Editing a minibinder against an Arc family DNA-binding protein

The target was an Arc family DNA-binding protein from Delftia acidovorans, or possibly one domain of it. Its site was almost entirely helical, with acidic side chains running alongside hydrophobic patches and a few arginines. All structures and binding effects here were predicted by computation, and none was measured in an experiment.

Target sequence: MASEDVQTNLRLPSELKERLVASAAANNRSLSAEVASRLEASFAGSTEAQDLKNEMLLTRLHLQVSRAEQALLEAKATERDLLDIFEMLNGARAPKDDVEEANQDHLQALQRVRLAEEHVARLRAELDRLEARIGTGAGA

Starting binder, 92 residues: SLEELGDEVVELAREVKRLLRAARRGDGSDEEVERLREAYRRYRRAFKRATFAYIDLIAASDGDDEEAEAEIEANRQKAKRFKLKIIKLLAQ

A model of the two together, with the target as the first chain:
Amino acid sequence: MASEDVQTNLRLPSELKERLVASAAANNRSLSAEVASRLEASFAGSTEAQDLKNEMLLTRLHLQVSRAEQALLEAKATERDLLDIFEMLNGARAPKDDVEEANQDHLQALQRVRLAEEHVARLRAELDRLEARIGTGAGA
Amino acid sequence: SLEELGDEVVELAREVKRLLRAARRGDGSDEEVERLREAYRRYRRAFKRATFAYIDLIAASDGDDEEAEAEIEANRQKAKRFKLKIIKLLAQ
């Protein structure tokens, strides 16, 4: 479908008009076409700024996921270490209070693992939603 | 600091190893056993503090600062080193 151009009257400084006339001539097009092209480029720059913002958001969220996954891996390693300590004390029939304290330390580490798993899952869901929105917007 | 916590864990692991060697050479008297148990209790508590502090340090990072990223990696290497020292100390 052909675009429908609308006549619009503008008051411009004479030096700016002269620059636009010269640029239109250099580009082998009418003054109107030159102005329209420059306005479209200006809007593209606004779209380019939105694309850059989206890339920054994606990068930040990817880094947050990476850090959360690193925290999860360390929480799992710590839980295993504290579980091993508990099992060693229990098997050696260490004093009851020592065995119970080690068990509680292991359970605290397990809770950290559970919380870290939930945090990773939340961040990945946010990343998936952001990626989907950006892909949908790119089609517009 | 994580370095101070890690150093404490290594120092306490050395004490546990020293007391374990002494108990093995001795007759395992009740006093030797109790000293070993107390040393191991101190070690366990310090180990928990150090490892939970490291987990909390990683979790606090938002990951969008390159200078902080280098610092986090340096602290990761420190935590790995103190854990390896402990493993070697207790395995001997």

The starting binder engaged the site mainly through its second helix. Its Arg41, Arg44, Arg45 and Lys48 faced the target's Asp98, Glu101 and Asp105, while its Tyr40, Phe47, Phe52, Ile55 and Ile58 supplied much of the packing. Each trial edited the binder and was compared with the running best, initially this design.

Trial 1. Changing Asp65 to Glu and Lys83 to Ile was predicted to diminish binding. Position 65, in a loop, made no lasting contact either way. On the third helix, Lys83 had formed a salt bridge with target Glu74, whereas isoleucine rested against target Ile85. The new hydrophobic contact may have been poor compensation for the charge pair.

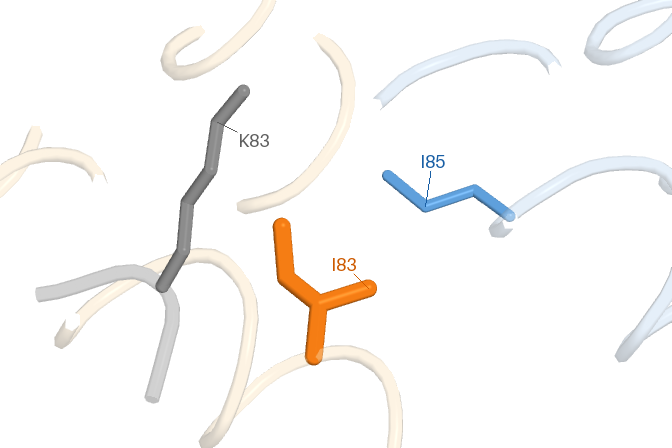
Lys83 to Ile beside target Ile85, with the old side chain gray, the new one orange and target residues blue, as in all close-ups. Dashes in these pictures mark polar contacts in a single prediction; the text follows the consensus of the predictions, so the two can differ.

Trial 2. Thr51 to Asn with Arg76 to Leu was predicted to be tolerated, with no clear gain or loss. On the second helix, asparagine kept threonine's packing against target Thr78 and added a hydrogen bond to it, as an amide readily can. Position 76, on the third helix, held no steady contact before or after. The starting design remained the running best.

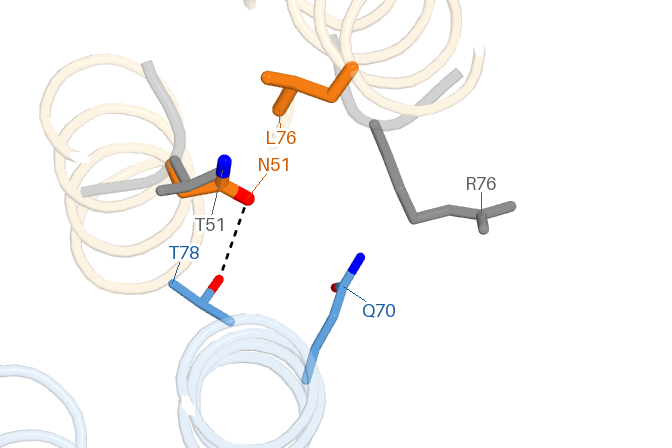
Thr51 to Asn and Arg76 to Leu, with target Gln70 and Thr78.

Trial 3. The calculation strongly disfavored Tyr54 to Leu combined with Lys83 to Ile. Tyr54, on the second helix, had lain against target Glu74, the partner of Lys83. The binder took a different pose in which neither replacement engaged the target. Giving up both contacts with that glutamate at once may have been costly.

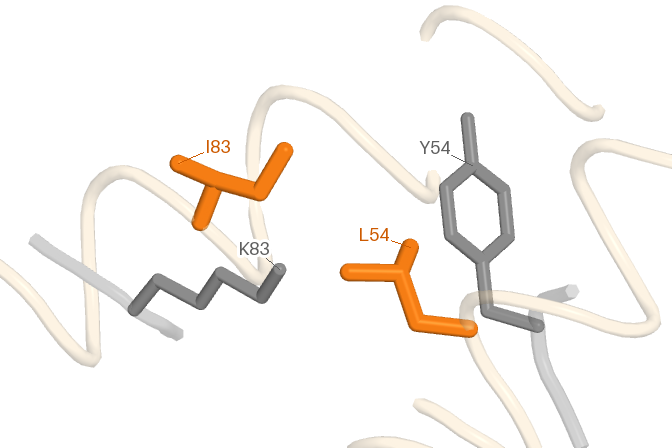
Close-up of Tyr54 to Leu and Lys83 to Ile.

Trial 4. Glu38 to Arg with Lys83 to Ile was expected to reduce affinity sharply. Position 38, on the second helix, stayed out of contact. Ile83 again traded the bridge to target Glu74 for packing on target Ile85, and binder Lys48 lost its hydrogen bond to target Gln108. Three losses with different partner edits cast suspicion on Ile83.

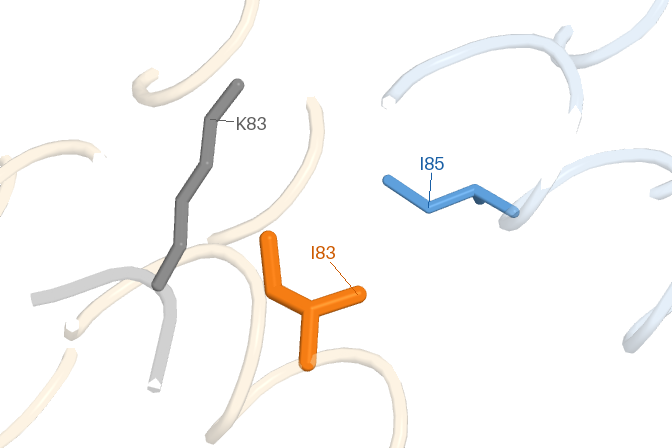
Lys83 to Ile, with target Ile85.

Trial 5. With Lys48 to Ile and Ile58 to Leu, the binder was much less likely to bind, by the model. No reliable placement emerged. Lys48 had bridged to target Asp105 and hydrogen-bonded to target Gln108, neither of which an isoleucine side chain can do. Ile58, farther along the second helix, had fitted against target Arg67, Gln70 and Ala71, so its change of shape may also have mattered.

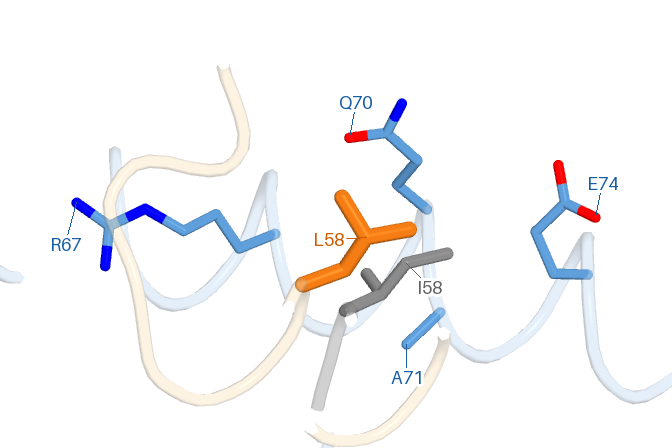
Ile58 to Leu, with target Arg67, Gln70, Ala71 and Glu74.

Trial 6. Phe52 to Trp and Gly63 to Tyr were together predicted to be highly damaging. On the second helix, the larger ring kept target Thr78, Ala109 and Arg112 and reached Ala75, but lost Leu82 and Gln108. Loop position 63 went from grazing the target to a backbone hydrogen bond with its Arg67. The pose shifted, perhaps to accommodate the bulk, bringing binder Glu69 near the like charge of target Glu74.

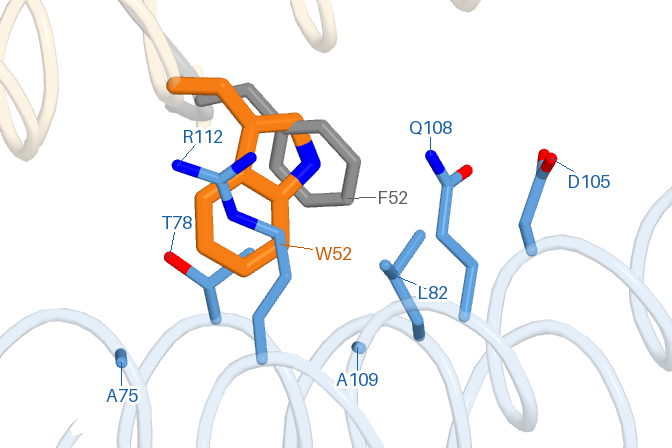
Phe52 to Trp among target Ala75, Thr78, Leu82, Gln108, Ala109 and Arg112.

Trial 7. Arg44 to Asn with Asp62 to Gly was strongly disfavored by the calculation, which could not place the binder with confidence. Arg44 had packed against target Ile85 and Leu89 while bridging to target Asp98 and Glu101. Asparagine offers neither that reach nor that charge. Asp62, in a loop, had only brushed the target, making Arg44 the likelier loss.

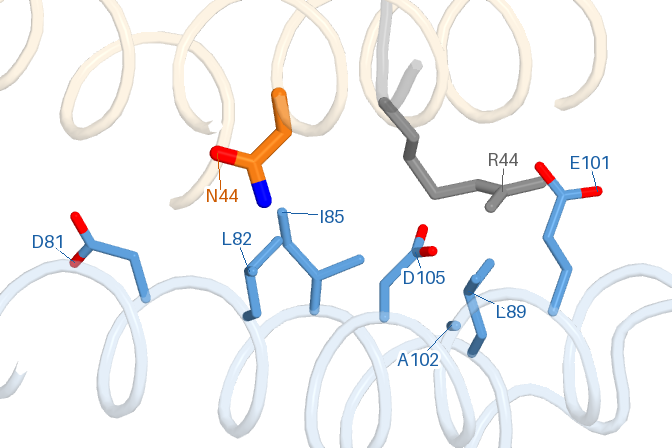
Arg44 to Asn, with nearby target residues including Ile85, Leu89 and Glu101.

Trial 8. Gly6 to Arg and Glu38 to Arg were jointly predicted to boost binding, and the variant became the running best. Neither position, on the first and second helices respectively, made a steady contact before or after. Elsewhere, binder Ile55 gained packing on target Arg112, and binder Ile72 on target Arg67. Added positive charge might suit this acidic site, and arginine favors a helix more than glycine does, but direct contacts did not explain the gain.

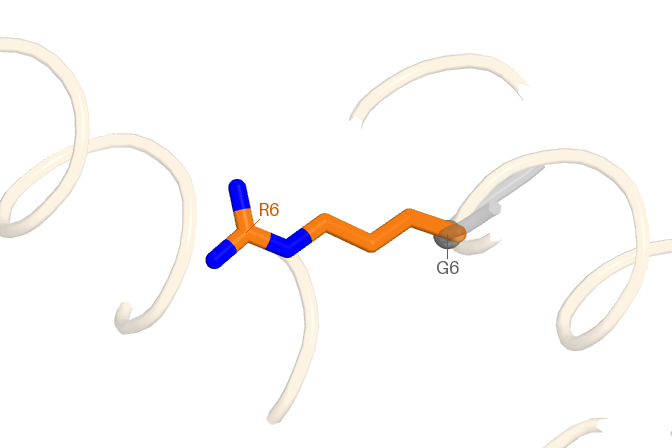
Close-up of Gly6 to Arg.

Trial 9. A large fall in affinity was expected from Lys48 to Arg with Glu69 to Arg. The complex could not be modelled confidently. Position 48 kept its charge but changed shape. Glu69, on the third helix, had formed a salt bridge with target Arg67, so the reversal could have turned attraction into repulsion.

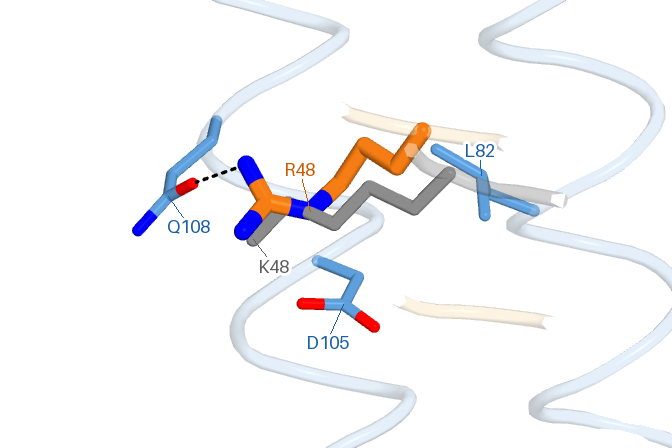
Lys48 to Arg, with target Leu82, Asp105 and Gln108.

Trial 10. Tyr40 to Lys with Gly63 to Leu was predicted to diminish binding greatly. No dependable pose was found. Tyr40 had covered target Ile85, Met88 and Leu89, a hydrophobic patch that would poorly suit a charged amine. Gly63 had scarcely met the target, though replacing it could have strained the loop.

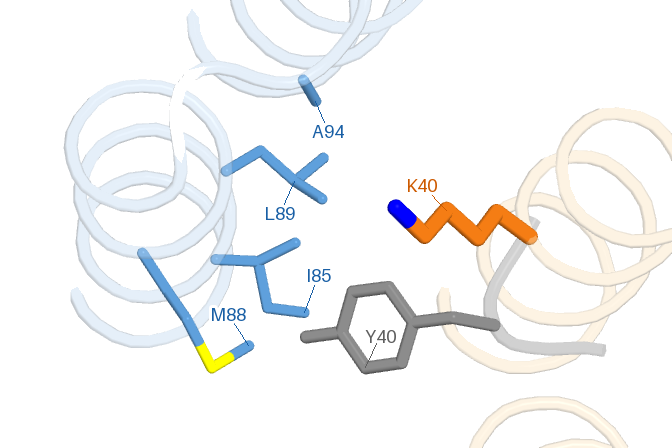
Tyr40 to Lys beside target Ile85, Met88 and Leu89.

Trial 11. Arg44 to Lys and Asp62 to Met left the binder less likely to bind, by the model. In a different pose, Lys44 bridged to target Asp105 and lay against Glu101, giving up arginine's bridges to target Asp98 and Glu101 and its packing on Ile85 and Leu89. Met62 made no lasting contact. Positive charge alone seemed insufficient at position 44.

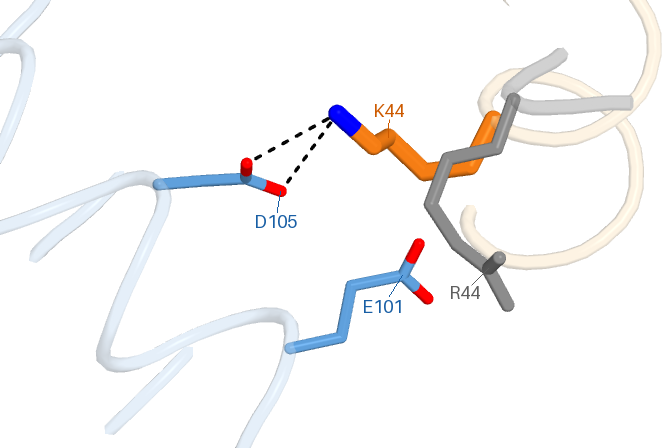
Arg44 to Lys, with target Glu101 and Asp105.

Trial 12. The pairing of Tyr40 to Leu and Tyr54 to Phe was predicted to be very damaging. Phe54 preserved the packing on target Glu74, but Leu40 only grazed target Leu89, where tyrosine had covered three residues. Both contacts gained in trial 8 also disappeared. The smaller side chain at position 40 was the more plausible cause.

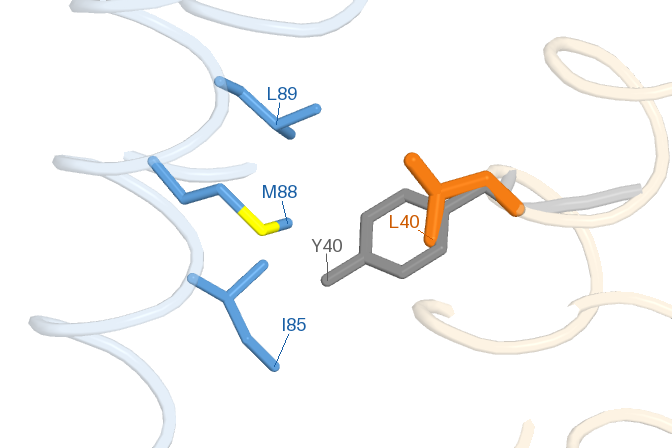
Tyr40 to Leu, with target Ile85, Met88 and Leu89.

Trial 13. Arg45 to His with Gly63 to Leu was heavily disfavored by the calculation. The binder's position was left uncertain. Histidine, shorter and mostly neutral, would struggle to replace the salt bridge from Arg45 to target Glu101. However, Leu63 had also accompanied the loss in trial 10, so either edit could have been responsible.

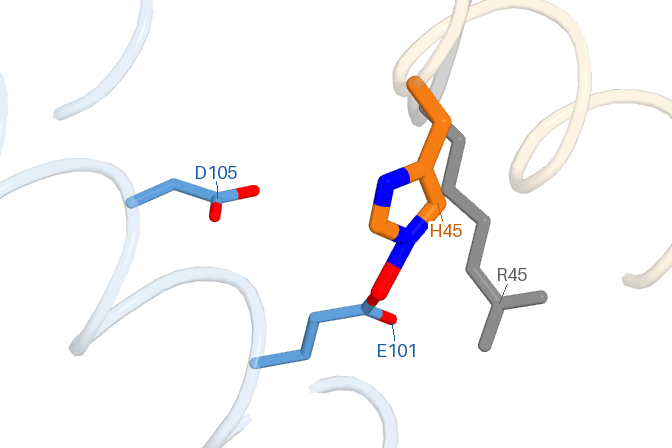
Arg45 to His, with target Glu101 and Asp105.

Trial 14. Thr51 to Asn together with Tyr54 to Leu was expected to enhance affinity, and both edits joined the running best. Asn51 hydrogen-bonded to target Thr78 in place of threonine's packing, while Leu54 let go of target Glu74. The pose shifted: binder Arg37 gained a salt bridge to target Asp98, and binder Tyr40 lost its packing on the hydrophobic patch. Each edit had appeared in another pair without benefit, so the gain may have depended on their combination or on the arginines added in trial 8.

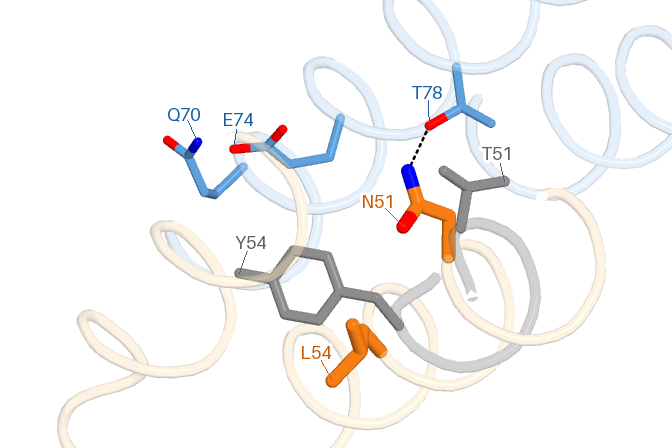
Thr51 to Asn and Tyr54 to Leu, with target Gln70, Glu74 and Thr78.

Trial 15. By the model, a binder carrying Arg41 to Leu and Arg44 to Lys was far less likely to bind. It had no trustworthy pose. Arg41 had bridged to target Asp98 and Glu101, and Arg44 to Asp98. Removing one charge and shortening the other probably undermined the pairing with this acidic cluster.

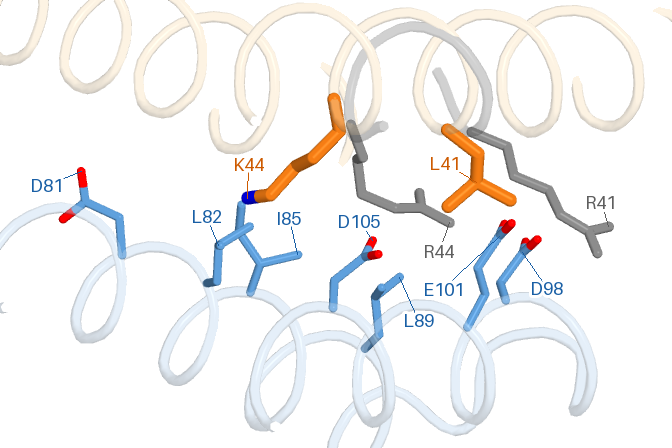
Arg41 to Leu and Arg44 to Lys, with nearby target residues including Asp98, Glu101 and Asp105.

Trial 16. Lys48 to Arg with Asp65 to Gln was predicted to diminish binding substantially. Arg48 retained lysine's contacts with target Leu82, Asp105 and Gln108, and Gln65 newly brushed target Arg67. Binder Asn51 lost its hydrogen bond to target Thr78, although binder Arg44 gained a bridge to target Glu101. The contacts did not readily explain so large a drop.

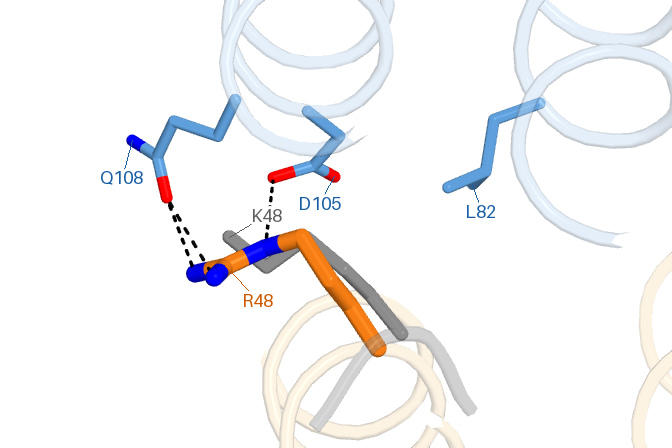
Lys48 to Arg, with target Leu82, Asp105 and Gln108.

Trial 17. Tyr40 to Leu and Arg76 to Leu were expected to reduce affinity greatly. Tyr40 had by now only skimmed target Ile85, but Arg76 had come to pack on target Ala77 and bridge to Asp81. Neither leucine held a contact, and the pose shifted. Losing that bridge could explain the contrast with trial 2, when Arg76 had no partner, though Leu40 was also suspect after trial 12.

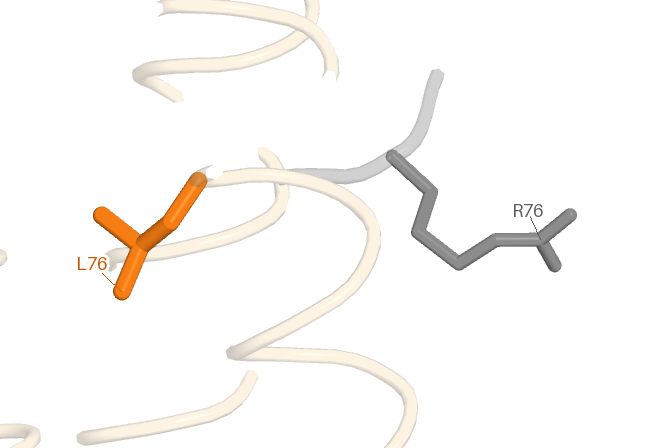
Close-up of Arg76 to Leu.

Trial 18. The calculation strongly disfavored Arg44 to His with Lys83 to Phe. No credible complex resulted. Arg44 had paired with target Asp98, while Lys83 now bridged to target Asp84 and lay along Ile85 and Met88. Phenylalanine might have supplied the packing, but neither replacement was likely to sustain a salt bridge.

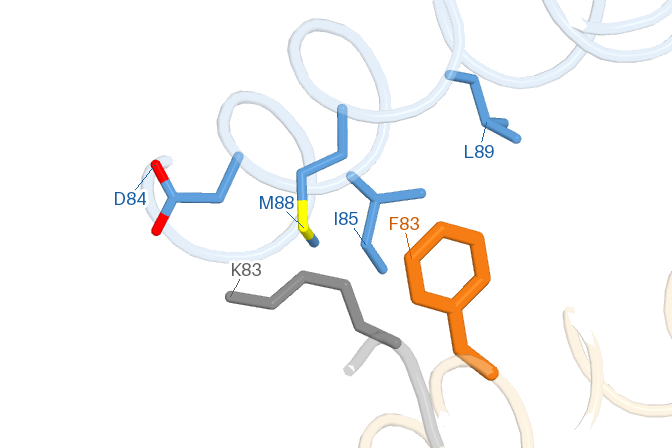
Lys83 to Phe, with target Asp84, Ile85, Met88 and Leu89.

Trial 19. Arg76 to Val with Leu90 to Ile was predicted to be severely damaging. Val76 lost the contacts with target Ala77 and Asp81, and Ile90, on the third helix, lost leucine's faint ones with target Leu89, Pro95 and Asp98. As the pose shifted, binder Arg41 released target Glu101. The parallel with trial 17 suggested that Arg76 mattered once it had an acidic partner.

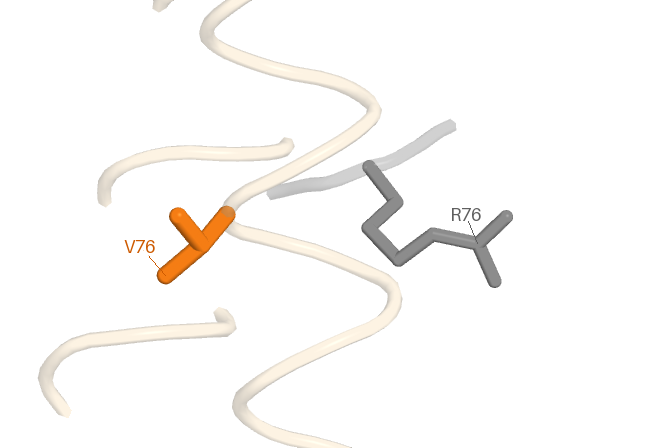
Close-up of Arg76 to Val.

The best design overall came from trial 14 and carried Gly6 to Arg, Glu38 to Arg, Thr51 to Asn and Tyr54 to Leu. The calculation favored it over the start by a wide margin and modelled its interface confidently.

Final binder: SLEELRDEVVELAREVKRLLRAARRGDGSDEEVERLRRAYRRYRRAFKRANFALIDLIAASDGDDEEAEAEIEANRQKAKRFKLKIIKLLAQ

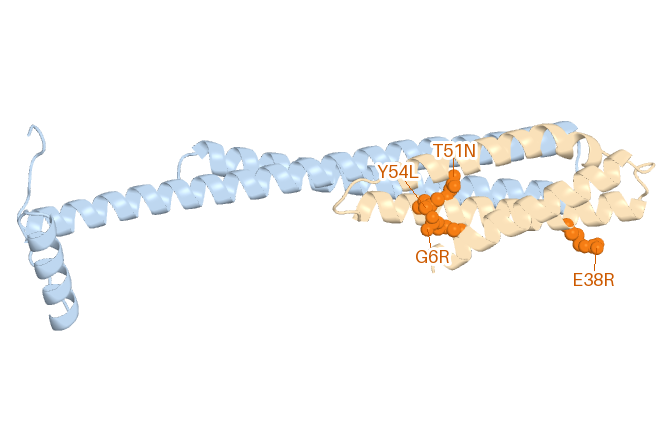
The whole final complex, with the target pale blue, the binder pale orange and side chains that differ from the start as orange spheres.

Because edits came in pairs, preferences at single positions remained inferences. The predictions favored long, positive side chains facing the target's acids: binder Arg37, Arg41, Arg44 and Arg45 at target Asp98 and Glu101, binder Lys48 at Asp105, and binder Arg76 and Lys83 at Asp81 and Asp84. Binder Asp56 supplied the opposite pairing, with target Arg112. Binder Phe47, Phe52, Ile55 and Ile58 provided hydrophobic packing along the target surface from Gln70 to Leu82, with Phe52 also reaching Ala109 and Arg112. Among them, binder Asn51 offered a hydrogen bond to target Thr78 and was favored in combination with Leu54.

The predictions argued against neutralizing the binder's engaged positive charges, and even against exchanging arginine and lysine at positions 44 and 48. Variants that replaced Tyr40, enlarged Phe52 or loop Gly63, or reversed the charge of Glu69 were also disfavored.